# Nanobody variants against a phosphopantetheine attachment site

The target is the phosphopantetheine attachment site from Flavobacteriaceae.

Target sequence: MKSEELSVKSHKLWSDVLSNEKINREEDFFDQGGTSLSLIELISKTKEHFSVSLKASDFEEGLSLEIYEGLILKSMNKEPQKVV

Starting nanobody, numbered sequentially along the chain: EVQLLESGGGLVQPGGSLRLSCAASGRTISSLAIAWFRQAPGKERELVSEISRGGNIYYADSVKGRFTISRDNSKNTLYLQMNSLKPEDTAVYYCNAFELTDDGLTMYWGQGTLVTVSS

Predicted starting complex, target first:
Amino acid sequence: MKSEELSVKSHKLWSDVLSNEKINREEDFFDQGGTSLSLIELISKTKEHFSVSLKASDFEEGLSLEIYEGLILKSMNKEPQKVV
Amino acid sequence: EVQLLESGGGLVQPGGSLRLSCAASGRTISSLAIAWFRQAPGKERELVSEISRGGNIYYADSVKGRFTISRDNSKNTLYLQMNSLKPEDTAVYYCNAFELTDDGLTMYWGQGTLVTVSS
């Protein structure tokens, strides 16, 4: 996937989940209004839109939009083509 | 395992104050996201306030400036100081702890404490 396309989709998803059109890419999710409920929503929508299951170990260094996008991109580059 | 026990609910007049307490056992609350939710009759349960595991504090817009969340790690207890109470604050208030592990997410709930704000 192109990083530009991922960045647009990720920004929109975070904006929707946080109900905030301005997302700081380096600031932690919880520092930008994130809560347990919005994290649950983020995890669910990440699985829906990107087929990625976020885990606690993925956030040990924090959860910024930059870190999030890196996780999604790594998964997409390694994911085999799904069999129809 | 986390066990949560709420107390401090009751009947109060508009403009009054109450302090809710949530005693936790089984784990230290400093290692969890911990929160107050409420559910009014006929409505969905809503998040009132939360202290994240990193110490960040959230308030719902409807309670900002009136409610204060805090915790006492030495007593393993979460508090909600509710001031300037209004009839629309009438609800059952629940203590909640949230944890995400590699096995999934877990929420722990108390039994709830009723707050009634009425003339």

All structures and binding effects are computed predictions, not measurements.

## 1. Phenylalanine 98 to valine

Mutating the binder's phenylalanine 98 to valine lowers predicted affinity relative to the starting design, the initial reference. Phe98, in CDR3, rests against the target's helical residues Ser36, Leu39 and Ile40. The variant cannot be placed reliably, but valine is probably too small to cover this largely nonpolar patch.

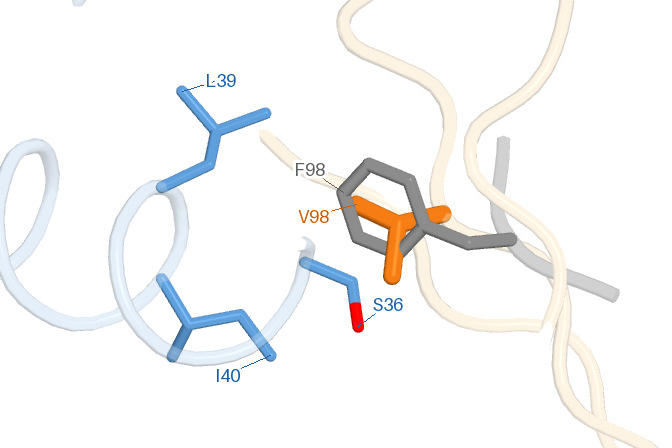
Phenylalanine 98 to valine beside Ser36, Leu39 and Ile40, with the old side chain gray, the new one orange and target residues blue. Throughout, dashed lines are the polar contacts of just the one model drawn; some don't hold up in repeat predictions, and the text doesn't count them.

## 2. Serine 52 to phenylalanine, phenylalanine 98 to tyrosine

The binder bearing serine 52 to phenylalanine and phenylalanine 98 to tyrosine is predicted to engage the target much less tightly than the reference does. Ser52, in CDR2, originally lies against target Phe30. Both mutations add bulk at the interface and might crowd it, but no dependable binding geometry emerges.

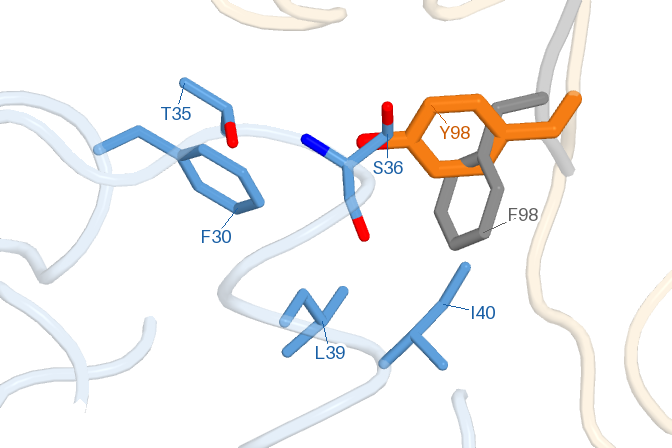
Phenylalanine 98 to tyrosine, overlaid on the earlier design's pose, near target Phe30, Ser36, Leu39 and Ile40.

## 3. Leucine 105 to tyrosine

With leucine 105 mutated to tyrosine, predicted binding rises sharply. Both side chains contact target Ile40 from CDR3, and the ring may offer it a broader surface. Binder Leu100 also trades target Ile43 for Leu39, while binder Asp102 loses its hydrogen bonds to the backbone of target Ala56 and Ser57. This variant becomes the reference.

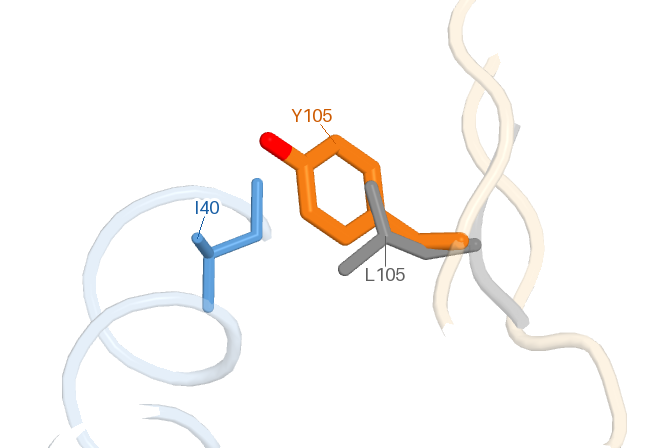
Leucine 105 to tyrosine beside target Ile40.

## 4. Arginine 53 to leucine, methionine 107 to glutamine

Mutating arginine 53 to leucine and methionine 107 to glutamine raises predicted affinity. In CDR2, Arg53 has no persistent partner, whereas Leu53 meets target Phe30, a plausible hydrophobic pairing. In CDR3, Gln107 keeps methionine's contact with target Ile40. Their contributions cannot be separated, and both enter the reference.

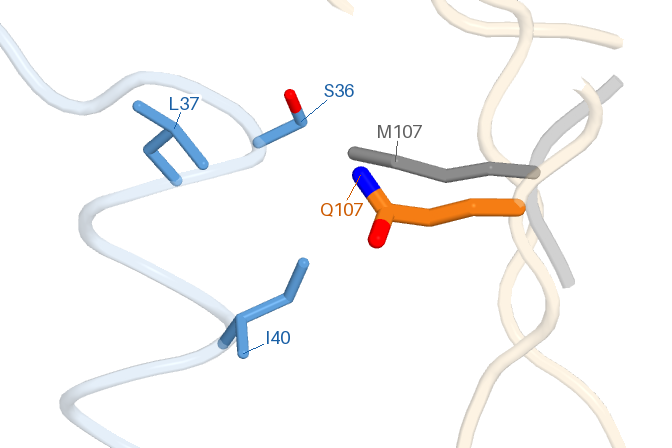
Methionine 107 to glutamine beside target Ser36, Leu37 and Ile40.

## 5. Asparagine 56 to threonine

The binder bearing asparagine 56 to threonine is expected to bind about as tightly as the reference. Threonine preserves this CDR2 position's hydrogen bond to target Asp31 and adds contact with target Phe30. Either small polar residue appears adequate, and Asn56 stays.

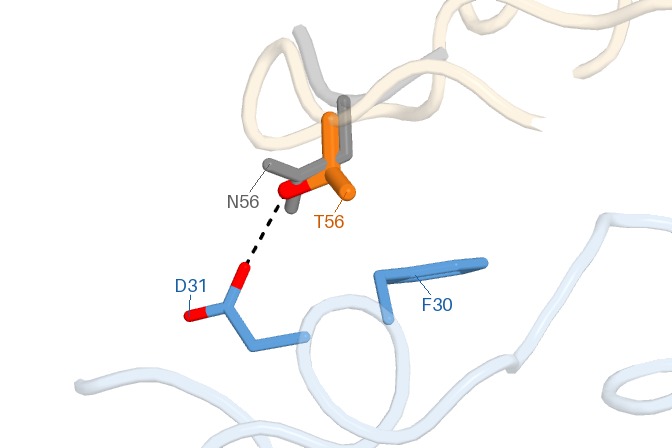
Asparagine 56 to threonine beside target Phe30 and Asp31.

## 6. Phenylalanine 98 to isoleucine, aspartate 102 to glycine

With phenylalanine 98 mutated to isoleucine and aspartate 102 to glycine, predicted binding falls steeply. Ile98 retains target Ser36 and Ile40 but not Leu39, and Gly102 gives up aspartate's faint contact with target Lys55 and Ala56. Binder Leu100 also leaves Leu39, and binder Thr101 loses its backbone hydrogen bond to Ala56. New contacts, from binder Asn56 to target Phe30 and the binder's Asp103 backbone to target Lys47, apparently do not compensate.

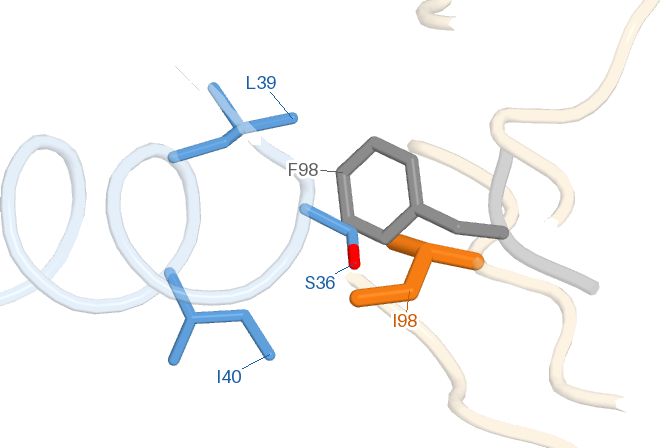
Phenylalanine 98 to isoleucine beside target Ser36, Leu39 and Ile40.

## 7. Phenylalanine 98 to isoleucine

Mutating phenylalanine 98 to isoleucine alone greatly lowers predicted affinity, so the preceding loss need not involve Gly102. Ile98 again misses target Leu39, suggesting that a branched aliphatic side chain cannot match the ring's reach. Binder Tyr58 also loses target Thr35, while binder Tyr105 gains target Ile43.

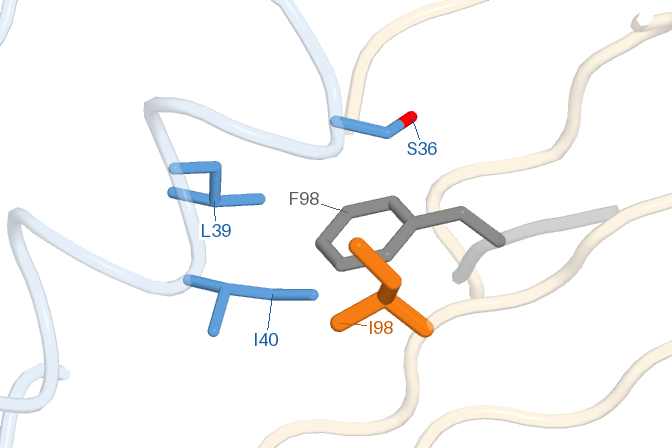
Phenylalanine 98 to isoleucine as a single mutation, with target Ser36, Leu39 and Ile40.

## 8. Glutamate 50 to tyrosine, threonine 101 to isoleucine

The binder bearing glutamate 50 to tyrosine and threonine 101 to isoleucine is predicted to bind far less tightly than the reference. Glu50, in CDR2, lies against target Thr35 and Ser36 and hydrogen-bonds to the serine's side chain and backbone. Thr101, in CDR3, pairs backbones with target Ala56. The new placement is uncertain. Losing the carboxylate could be costly, although neither mutation is isolated.

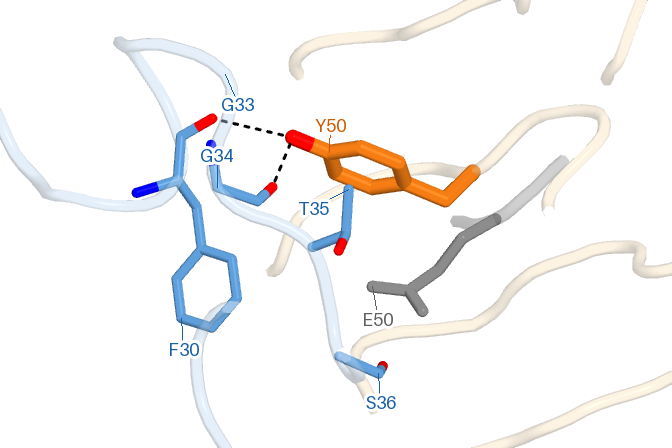
Glutamate 50 to tyrosine beside target Phe30 and Gly33 through Ser36.

## 9. Aspartate 102 to tryptophan

With aspartate 102 mutated to tryptophan, predicted binding stays roughly level. Both residues merely graze target Lys55 and Ala56, although binder Tyr105 gains target Ile43. Tolerance of so different a side chain suggests a peripheral position. Asp102 is retained.

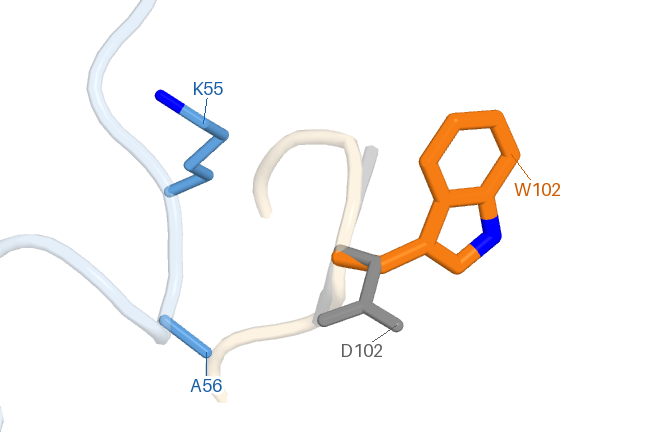
Aspartate 102 to tryptophan beside target Lys55 and Ala56.

## 10. Tyrosine 105 to lysine

Mutating tyrosine 105 to lysine sharply lowers predicted affinity. Lysine still reaches target Ile40, but a flexible, charged chain probably covers it poorly. Binder Leu100 shifts from target Leu39 to Ile43 and Lys55, binder Asp102 settles against Lys55, and the backbone bond between binder Thr101 and target Ala56 disappears. As with leucine at 105, Leu100 misses Leu39, so tyrosine may help position CDR3.

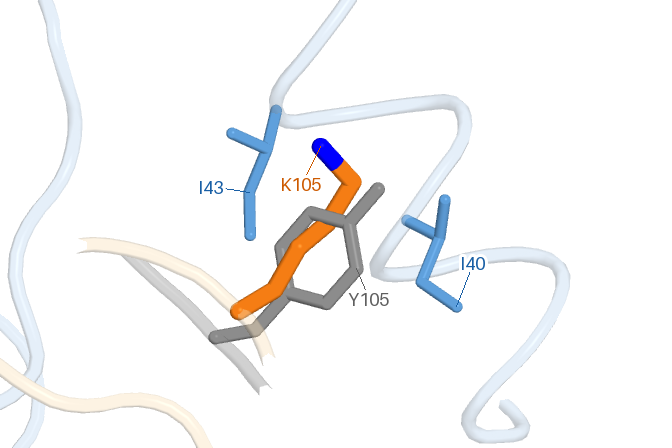
Tyrosine 105 to lysine beside target Ile40 and Ile43.

## 11. Serine 52 to tyrosine, threonine 101 to glycine

The binder bearing serine 52 to tyrosine and threonine 101 to glycine is expected to bind much less tightly than the reference. Tyr52 keeps target Phe30, which binder Asn56 now also touches, and Gly101 preserves the backbone bond to target Ala56. Binder Leu100, however, exchanges target Leu39 for Lys55. Crowding at 52 or a looser CDR3 could be responsible, and the contacts do not settle which.

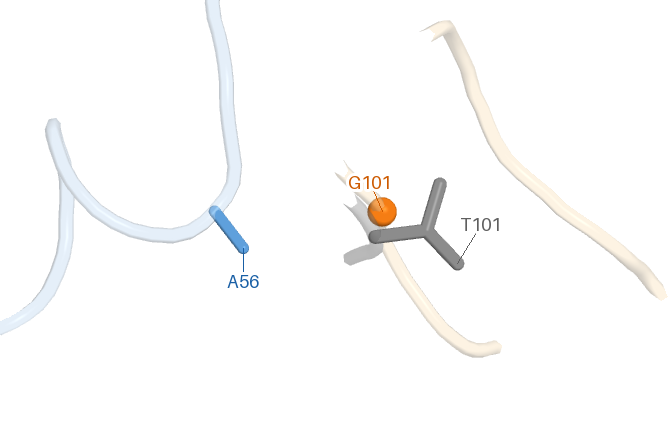
Threonine 101 to glycine beside target Ala56.

## 12. Leucine 100 to threonine, aspartate 102 to glutamate

With leucine 100 mutated to threonine and aspartate 102 to glutamate, predicted binding falls. Thr100 keeps target Ala56 and Phe59 but loses Leu39, while Glu102 brushes only target Lys55 and no longer Ala56. Given that 102 tolerates tryptophan, the shorter, more polar residue at 100 is the likelier cause, though it is not tested alone.

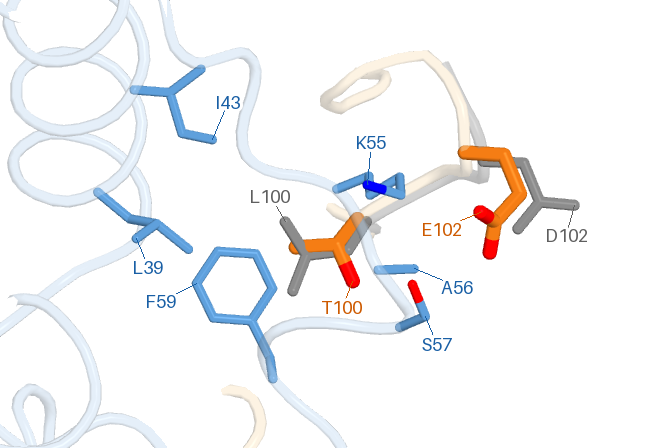
Leucine 100 to threonine and aspartate 102 to glutamate near target Leu39, Ile43, Lys55, Ala56 and Phe59.

## 13. Serine 52 to asparagine

Mutating serine 52 to asparagine raises predicted affinity. Asparagine maintains contact with target Phe30 and adds hydrogen bonds to the backbone of Phe30 and of the target loop residue Gly34. Its amide seems to reach main-chain groups that serine cannot, with little added bulk. This variant becomes the reference.

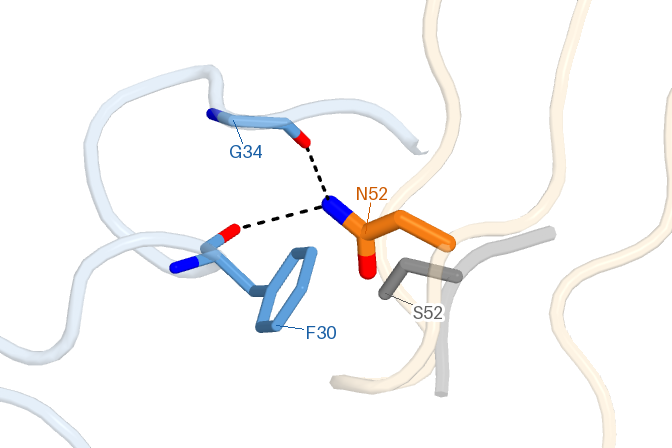
Serine 52 to asparagine beside target Phe30 and Gly34.

## 14. Phenylalanine 98 to tyrosine

The binder bearing phenylalanine 98 to tyrosine is predicted to engage the target far less tightly than the reference does. The ring retains target Ser36 and Leu39 but loses Ile40. The added hydroxyl may displace the ring or be buried without a partner, so aromatic character alone appears insufficient.

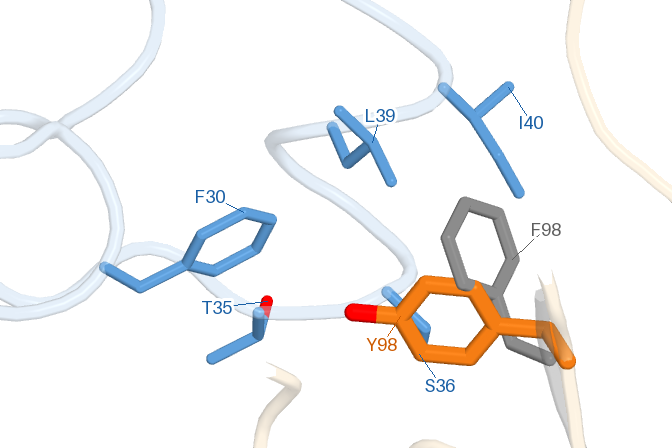
Phenylalanine 98 to tyrosine near target Phe30, Ser36, Leu39 and Ile40.

## 15. Asparagine 52 to serine, tyrosine 58 to arginine

With asparagine 52 returned to serine and tyrosine 58 mutated to arginine, predicted binding drops substantially. Ser52 makes no lasting contact, forfeiting the bonds to target Phe30 and Gly34. In CDR2, Arg58 abandons tyrosine's partner, target Thr35, to touch Gly33 and hydrogen-bond to the Phe30 backbone. Binder Tyr105 gains target Ile43. Reversing the favorable mutation at 52 probably explains some of the loss, leaving arginine's share unresolved.

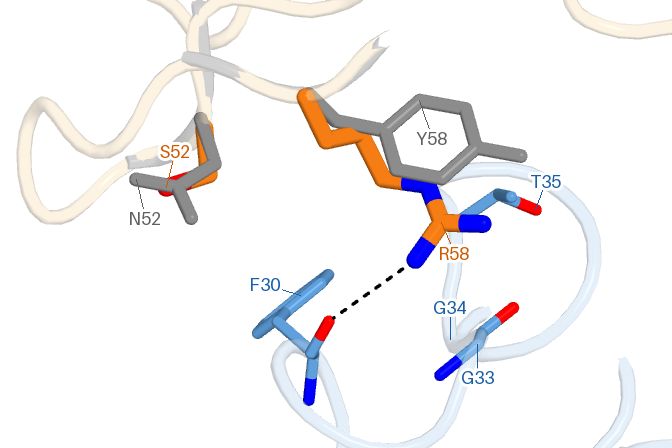
Tyrosine 58 to arginine and asparagine 52 to serine near target Phe30, Gly33, Gly34 and Thr35, with the old binder overlaid on the new pose.

## 16. Glycine 54 to isoleucine, phenylalanine 98 to histidine

Mutating glycine 54 to isoleucine and phenylalanine 98 to histidine greatly lowers predicted affinity. Gly54, in CDR2, only skims target Phe30, and the variant has no well-defined placement. Histidine's smaller, polar ring may suit target Leu39 and Ile40 poorly, but isoleucine could also strain CDR2.

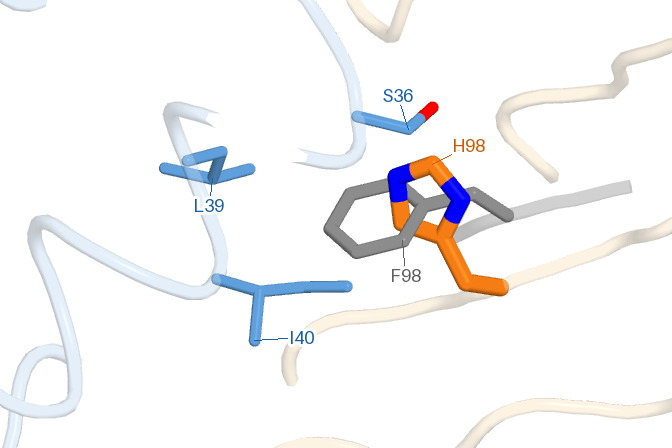
Phenylalanine 98 to histidine beside target Ser36, Leu39 and Ile40.

## 17. Asparagine 52 to lysine, tyrosine 105 to lysine

The binder bearing asparagine 52 to lysine and tyrosine 105 to lysine is expected to bind far less tightly than the reference. It removes the amide bonded to target Phe30 and Gly34 and the ring against target Ile40, and its own contacts cannot be assigned reliably. Lys105 alone is already strongly unfavorable, so the effect of Lys52 remains unknown.

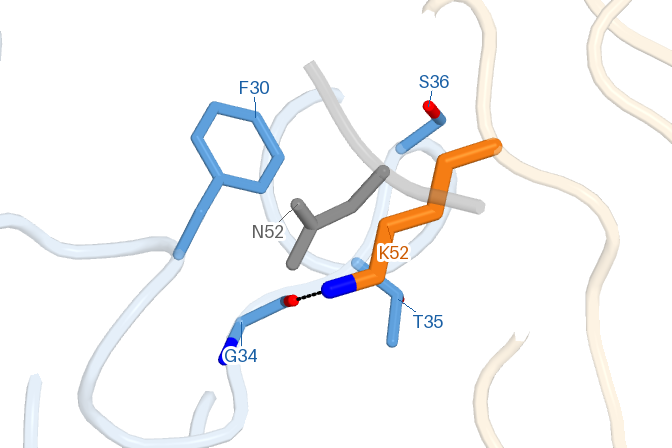
Asparagine 52 to lysine beside target Phe30, Gly34, Thr35 and Ser36.

## Final design and target preferences

Variant 13 is the best overall, with a confidently modelled interface and much higher predicted affinity than the start. It carries serine 52 to asparagine, arginine 53 to leucine, leucine 105 to tyrosine and methionine 107 to glutamine.

Final sequence: EVQLLESGGGLVQPGGSLRLSCAASGRTISSLAIAWFRQAPGKERELVSEINLGGNIYYADSVKGRFTISRDNSKNTLYLQMNSLKPEDTAVYYCNAFELTDDGYTQYWGQGTLVTVSS

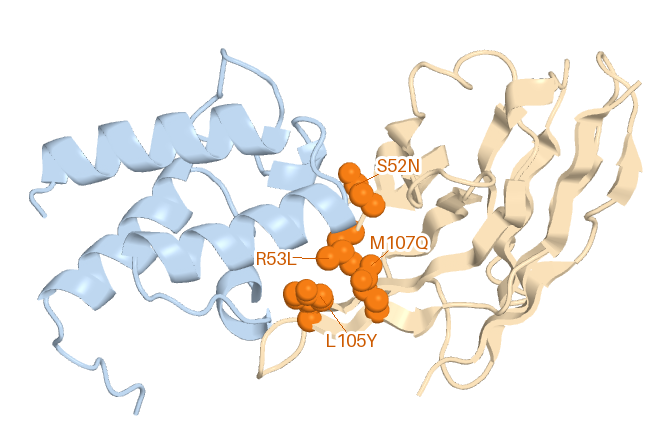
The final complex, with the target pale blue, the binder pale orange and side chains that differ from the start as orange spheres.

The predictions favor hydrophobic coverage of target Leu39 and Ile40 by CDR3: phenylalanine at 98, tyrosine at 105 and probably leucine at 100, which also meets target Ala56 and Phe59. Binder Thr101 adds a backbone bond to Ala56, while position 102 appears permissive. Framework Phe37 and Leu47, neither varied, cover target Leu37.

In CDR2, the predictions favor polar partners for the target's Phe30 to Ser36 stretch: asparagine at 52 for the backbone, asparagine or threonine at 56 for Asp31, and probably glutamate at 50 for Ser36. Binder Tyr58 rests on target Thr35, and binder Leu53 and Gln107 are supported only as a pair.

The predictions argue against smaller or more polar replacements for Phe98 and against lysine at 105. Bulky residues at 50, 52 and 54 also warrant caution, although each is tested only alongside another mutation.